Engineer: The target is the transcriptional regulator SlyA from Bacillota.

Target sequence: MQGSYLILKIHLLNDRIFNRRLSKNQDILYTAEQAKILSALWTNEILSAKELSNITGLATSSLSLMLKRLEDQGLIGSRTSLDDKRRKDYQVTPQGSQQQAVGEVVSREVISVFYQGFSDKEIEQVENYLERILKNLERELANNKNDASHTIDQTI

Starting minibinder sequence: MRRRELTPEERELYERARRVLEEGADELERMRRAGASLEEAQRVAAEKSRAFNAYWKAGGNPGPEDVPPGLPRAVRRFLRAVKEFLEAWRRRRR

This is the structural model for those sequences.
């Protein structure tokens, strides 16, 4: 139980440190909340609003407002899909792409704090253990999905 | 896809924006080879980002289809230079 609480607290503190550094940097034009949308677009060149909602977990109404603000700021652009005139596709502008570079440097600063005092071997061990935990949890979720599809409501 | 014609003022602003990022990429590449600190690289990235943001805003924040072709290339080069610096810096930390 201690390990799960430590992971939660580490995530919360790391996120707080990253967000503070983003907000203090005058050259970063996006907020931590907007970074969720931008990260999806930096990874997946062009996405619809539905795809962005699925990736980010943001509700459609919240996403709509945030997309408009990012577009007004000049960080993303939109176009009507050729396949469906009711659908908009989004991508980053050159300014939105340039903002990834500044964010990468901030991210690396936070990582250097995270692993301060660790040897390369210690970092490798930590990440290996975290990956093993992640795989255990992913397997449990996959098994629960399979159980639900093959049997009705078992107690687990 | 159609590009609108750029005004002479817009063209100059985007040329300055392109040049700033190419100069930043050149500087980051030199710093990578010289083993510069993360702090020095951060200062260069911030300086070039600030200048780029000013030129981009003055040009009216055009959509992706209204941008001169050389500008996206300069952005990608700048981003690559940052990433290559960070990778080299990570390797030097022992």

Analyst: All structures and binding outcomes here are predictions, with no experiments behind them.

Engineer: The first trial is A45V. Ala45, in the binder's second helix, only grazes target Val102. Should I expect the mutation to boost binding?

Analyst: Yes, a boost is likely. Val45 rests against both Val102 and Val105 of the target, so its extra methyl groups probably cover a hydrophobic patch that alanine can hardly reach. This variant becomes the parent.

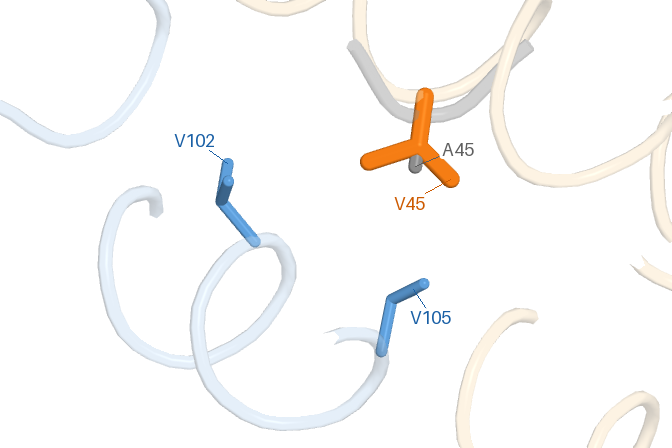
A45V beside target Val102 and Val105, with the old side chain in gray, the new one in orange and target residues in blue. In every panel, a dashed line is a polar contact in that particular model; the text goes by what most predictions agree on, which may be fewer bonds.

Engineer: Binder Val67 sits in a loop, against target Pro94. If the V67Y variant were built, would it beat the parent?

Analyst: Probably not; they'd be even. Tyr67 still meets Pro94, while binder Pro64 loses touch with target Gly77. The larger ring seems to find nothing extra, and Val67 stays.

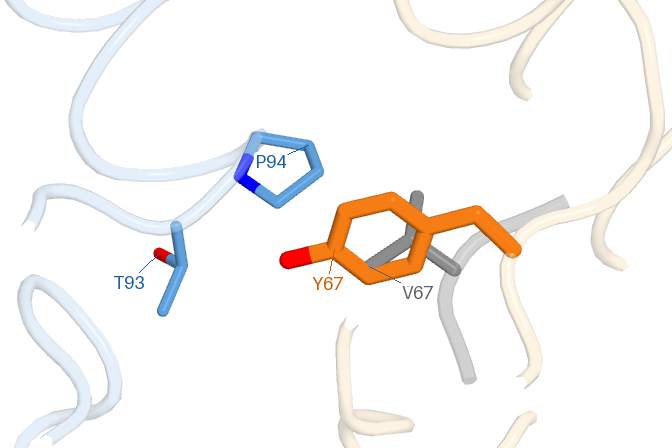
V67Y with target Thr93 and Pro94.

Engineer: Leu86, in the binder's third helix, lies against target Glu104 and Arg108. What is the expected outcome of L86Q?

Analyst: Probably diminished binding, so Leu86 stays. Gln86 only brushes target Glu104, Val105 and Arg108. Glutamate and arginine have hydrocarbon stems beneath their charged tips, and leucine likely suits those stems better than a polar amide does.

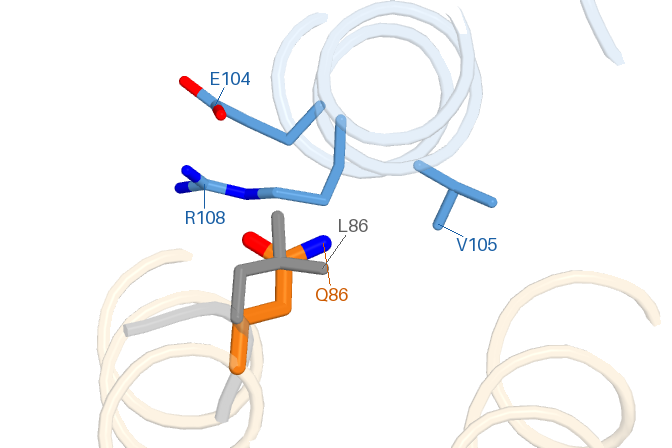
L86Q with target Glu104, Val105 and Arg108.

Engineer: The binder's loop residue Pro64 contacts target Gly77 and Gln91. Should I expect P64K to boost binding?

Analyst: No, expect no change. Lys64 meets target Pro94 instead, while binder Phe52, Val67 and Leu71 lose their contacts with that proline. This looks like an exchange of contacts with no net gain, and the parent keeps Pro64.

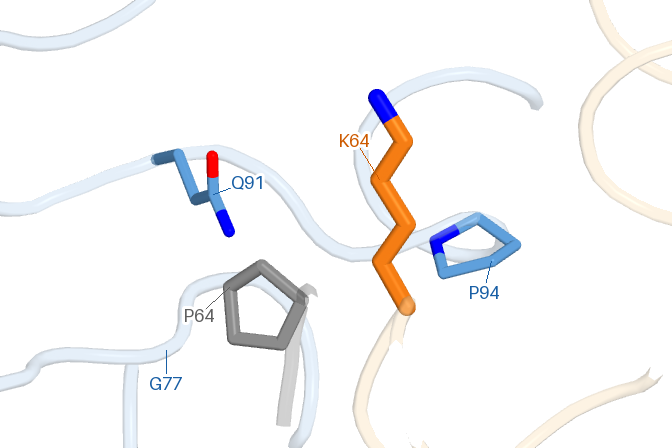
P64K with target Gly77, Gln91 and Pro94.

Engineer: Ser49, in the binder's second helix, hydrogen-bonds to target Gln98. Would an S49E variant bind better than the parent?

Analyst: Probably not; it is predicted to fall far short. No reliable bound arrangement emerges, so its contacts are unknown. Plausibly, a longer, charged side chain cannot fit where the small hydroxyl makes its hydrogen bond. Ser49 stays.

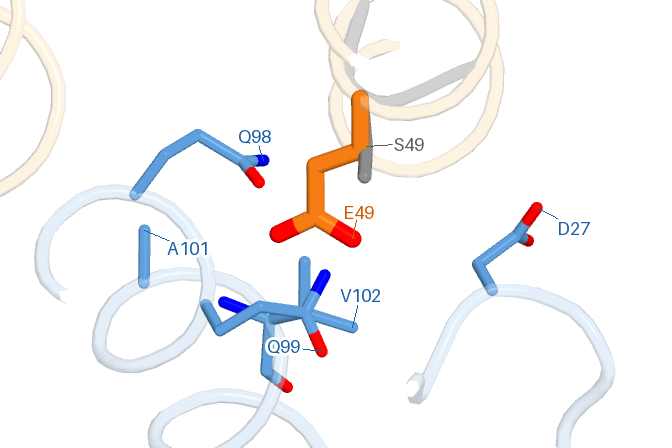
S49E laid onto the parent's pose, with target Asp27, Gln98, Gln99, Ala101 and Val102.

Engineer: Back at binder Pro64, which touches target Gly77 and Gln91, what is the expected outcome of P64G?

Analyst: Probably weaker binding, so proline remains. Gly64 makes no consistent contact with the target. Since lysine is tolerated, the proline ring itself seems dispensable; the cost may come from having no side chain and a floppier loop. A new contact between binder Gln42 and target Glu109 does not make up for it.

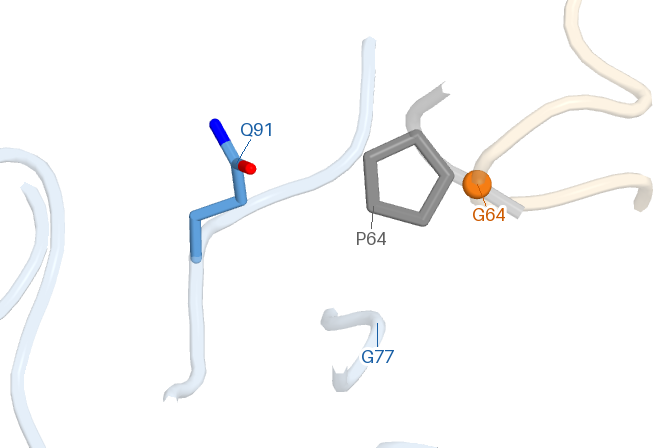
P64G with target Gly77 and Gln91.

Engineer: Arg50, in the binder's second helix, forms a salt bridge with target Asp27. Should I expect a boost from R50H?

Analyst: No, expect about the same binding. His50 hardly reaches Asp27, while binder Asn53 picks up a contact with target Leu29. Either that compensates or the salt bridge contributes little. The parent keeps Arg50.

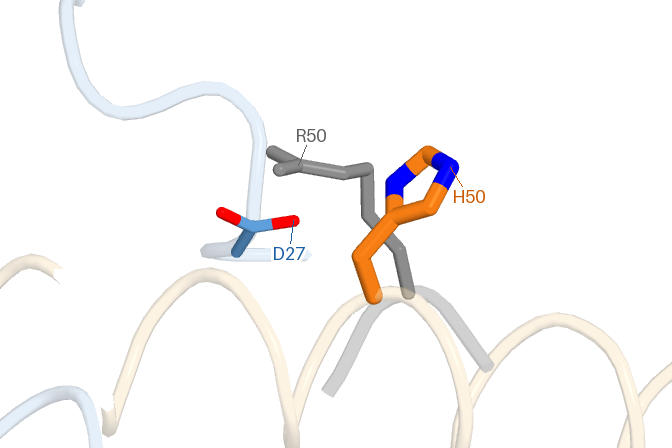
R50H with target Asp27.

Engineer: Leu79, in the binder's third helix, rests on target Gln100 and Ala101. Assuming the L79I variant were built, would it beat the parent?

Analyst: Most likely, yes, and it becomes the new parent. Ile79 lies against Gln100, and Leu21 in the binder's first helix gains a contact with target Gln98. The reshaped side chain may let the helices settle differently, though the contacts at position 79 alone do not explain the gain.

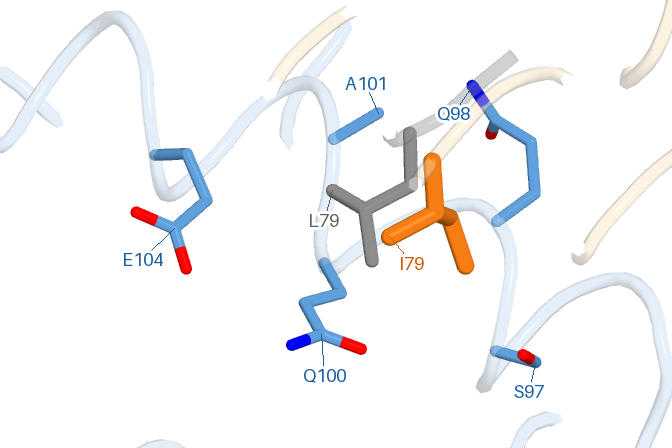
L79I with target Ser97, Gln98, Gln100, Ala101 and Glu104.

Engineer: Next door, binder Phe78 covers target Ala101. What is the expected outcome of F78W?

Analyst: Probably unchanged binding. Trp78 covers the same alanine, suggesting that a phenyl ring is already enough for so small a partner. Phe78 stays.

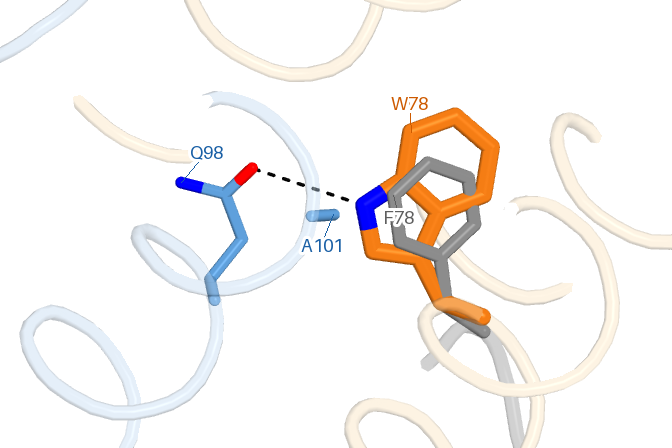
F78W with target Gln98 and Ala101.

Engineer: Trp56, in the binder's second helix, leans on target Pro94 and Gln95. Should I expect W56M to boost binding?

Analyst: Yes, a boost is likely, and the mutation joins the parent. Met56 keeps the Gln95 contact, and binder Asn61 now meets target Gly74. However, binder Phe52 loses its contact with Gln95, and binder Asn53 its hydrogen bond to it. Slim, flexible methionine may fit more easily than the rigid indole, but these mixed changes give no clear explanation.

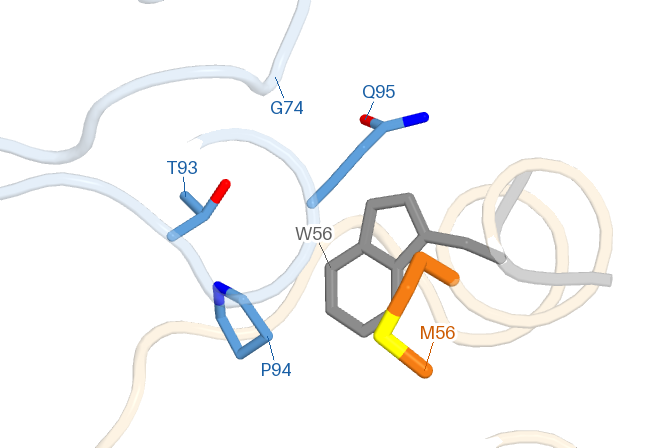
W56M with target Gly74, Thr93, Pro94 and Gln95.

Engineer: Gln42, in the same binder helix, sits against target Val105. Would a Q42A variant outdo the parent?

Analyst: Probably not; they'd be even. Ala42 only skims Val105, which suggests the glutamine's contact adds little. Gln42 is retained.

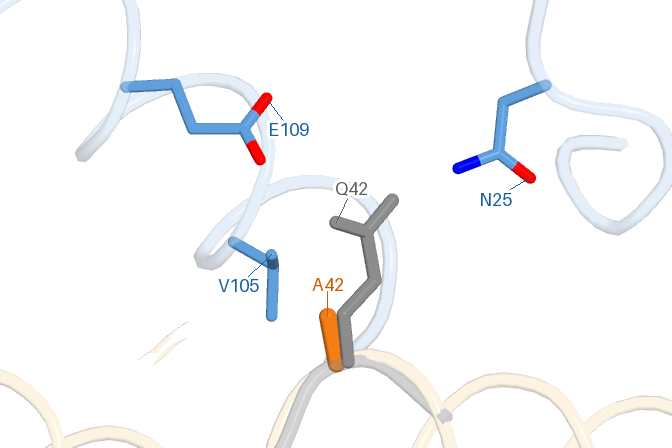
Q42A with target Asn25, Val105 and Glu109.

Engineer: In the current parent, Ile79 touches both Gln100 and Ala101 of the target. What is the expected outcome of I79Y?

Analyst: Probably unchanged binding, so Ile79 stays. Tyr79 keeps both contacts and adds a hydrogen bond to Gln100, which may merely replace one to water. As tyrosine matches isoleucine, branching near the backbone does not appear to be required here.

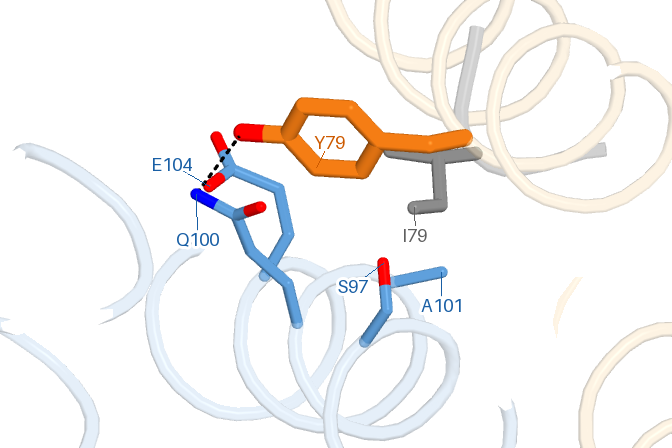
I79Y with target Ser97, Gln100, Ala101 and Glu104.

Engineer: Binder Arg50 lies against target Asp27 and pairs with its charge. Should I expect R50K to boost binding?

Analyst: No, expect no change. With Lys50, a backbone hydrogen bond to Asp27 replaces the salt bridge. Together with the histidine result, this suggests the charge pair is optional. Arg50 remains.

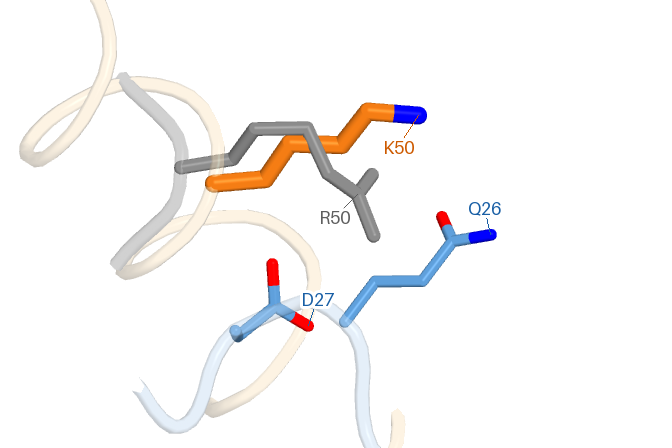
R50K with target Gln26 and Asp27.

Engineer: Phe52, in the binder's second helix, nestles against target Pro94 and Gln98. If the F52R variant were built, would it beat the parent?

Analyst: Probably not; predicted binding is far worse, and Phe52 stays. The variant cannot be placed on the target with confidence. A likely reason is that arginine removes a flat, nonpolar partner for the proline ring and puts a charge where water has limited access.

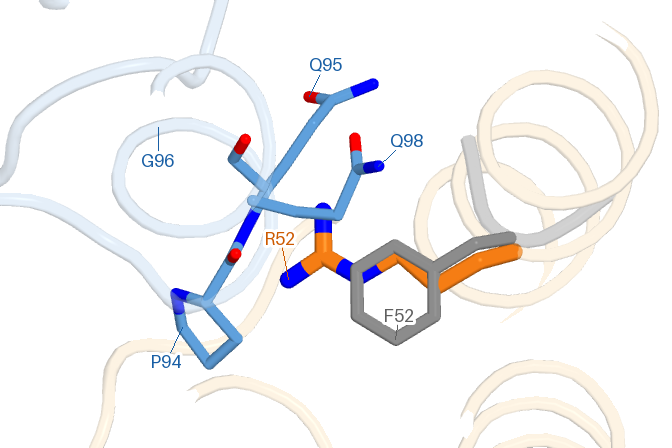
F52R laid onto the parent's pose, with target Pro94, Gln95, Gly96 and Gln98.

Engineer: Ala46, also in the binder's second helix, scarcely reaches target Asp27. What is the expected outcome of A46R?

Analyst: Probably unchanged binding. Arg46 makes fuller contact with Asp27, but no salt bridge appears. As at binder position 50, contact with this target loop seems to matter little. Ala46 stays.

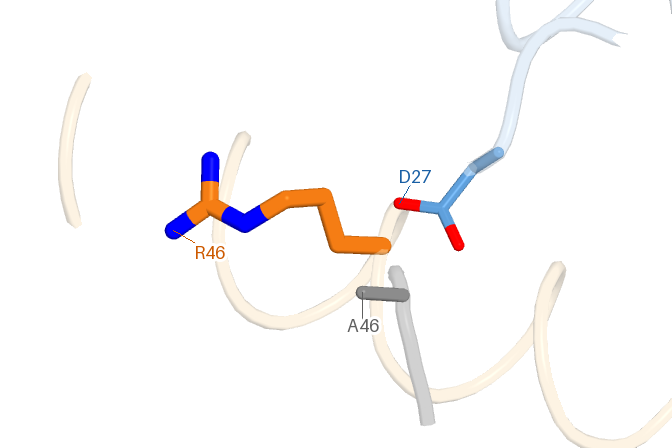
A46R with target Asp27.

Engineer: Lys83, in the binder's third helix, lies alongside target Glu104. Should I expect a boost from K83L?

Analyst: No, expect no change. Leu83 also touches Glu104, so the contact probably relies on the hydrocarbon chain more than the charge. The parent keeps Lys83.

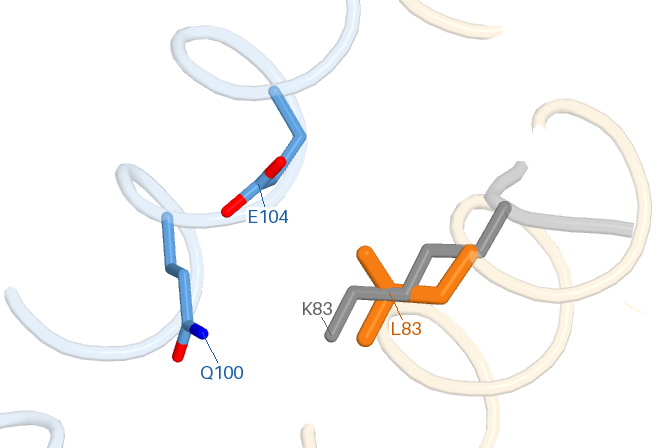
K83L with target Gln100 and Glu104.

Engineer: Which design ranks best overall?

Analyst: The one carrying A45V, L79I and W56M. It is predicted to bind far better than the starting design, and its interface is modelled with confidence.

Final sequence: MRRRELTPEERELYERARRVLEEGADELERMRRAGASLEEAQRVVAEKSRAFNAYMKAGGNPGPEDVPPGLPRAVRRFIRAVKEFLEAWRRRRR

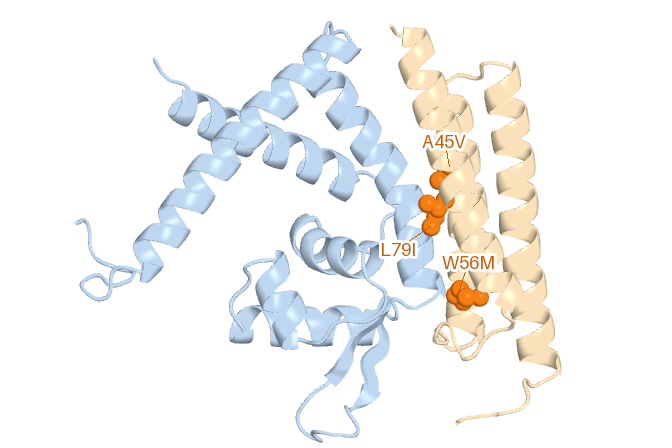
The whole final complex, with the target in pale blue, the binder in pale orange and side chains that differ from the start as orange spheres.

Engineer: What does this target want from a binder?

Analyst: The predictions favor close, largely nonpolar packing along the target's helical stretch from Pro94 to Arg108. On the binder's second helix, that means an aromatic Phe52 against target Pro94 and Gln98, with a small Ser49 hydrogen-bonding to Gln98. Valine is preferred to alanine at 45, facing target Val102 and Val105, and methionine to tryptophan at 56, facing target Gln95.

On the binder's third helix, they favor either tested aromatic at 78 over target Ala101, isoleucine or tyrosine at 79 beside target Gln100, and a hydrophobic Leu86 against target Glu104 and Arg108. Binder positions 42, 46, 50, 67 and 83 tolerate the mutations tried, without benefit.

Above all, the predictions argue against the charged replacements glutamate at binder position 49 and arginine at 52, and less strongly against polar glutamine at 86 and glycine in the loop at 64.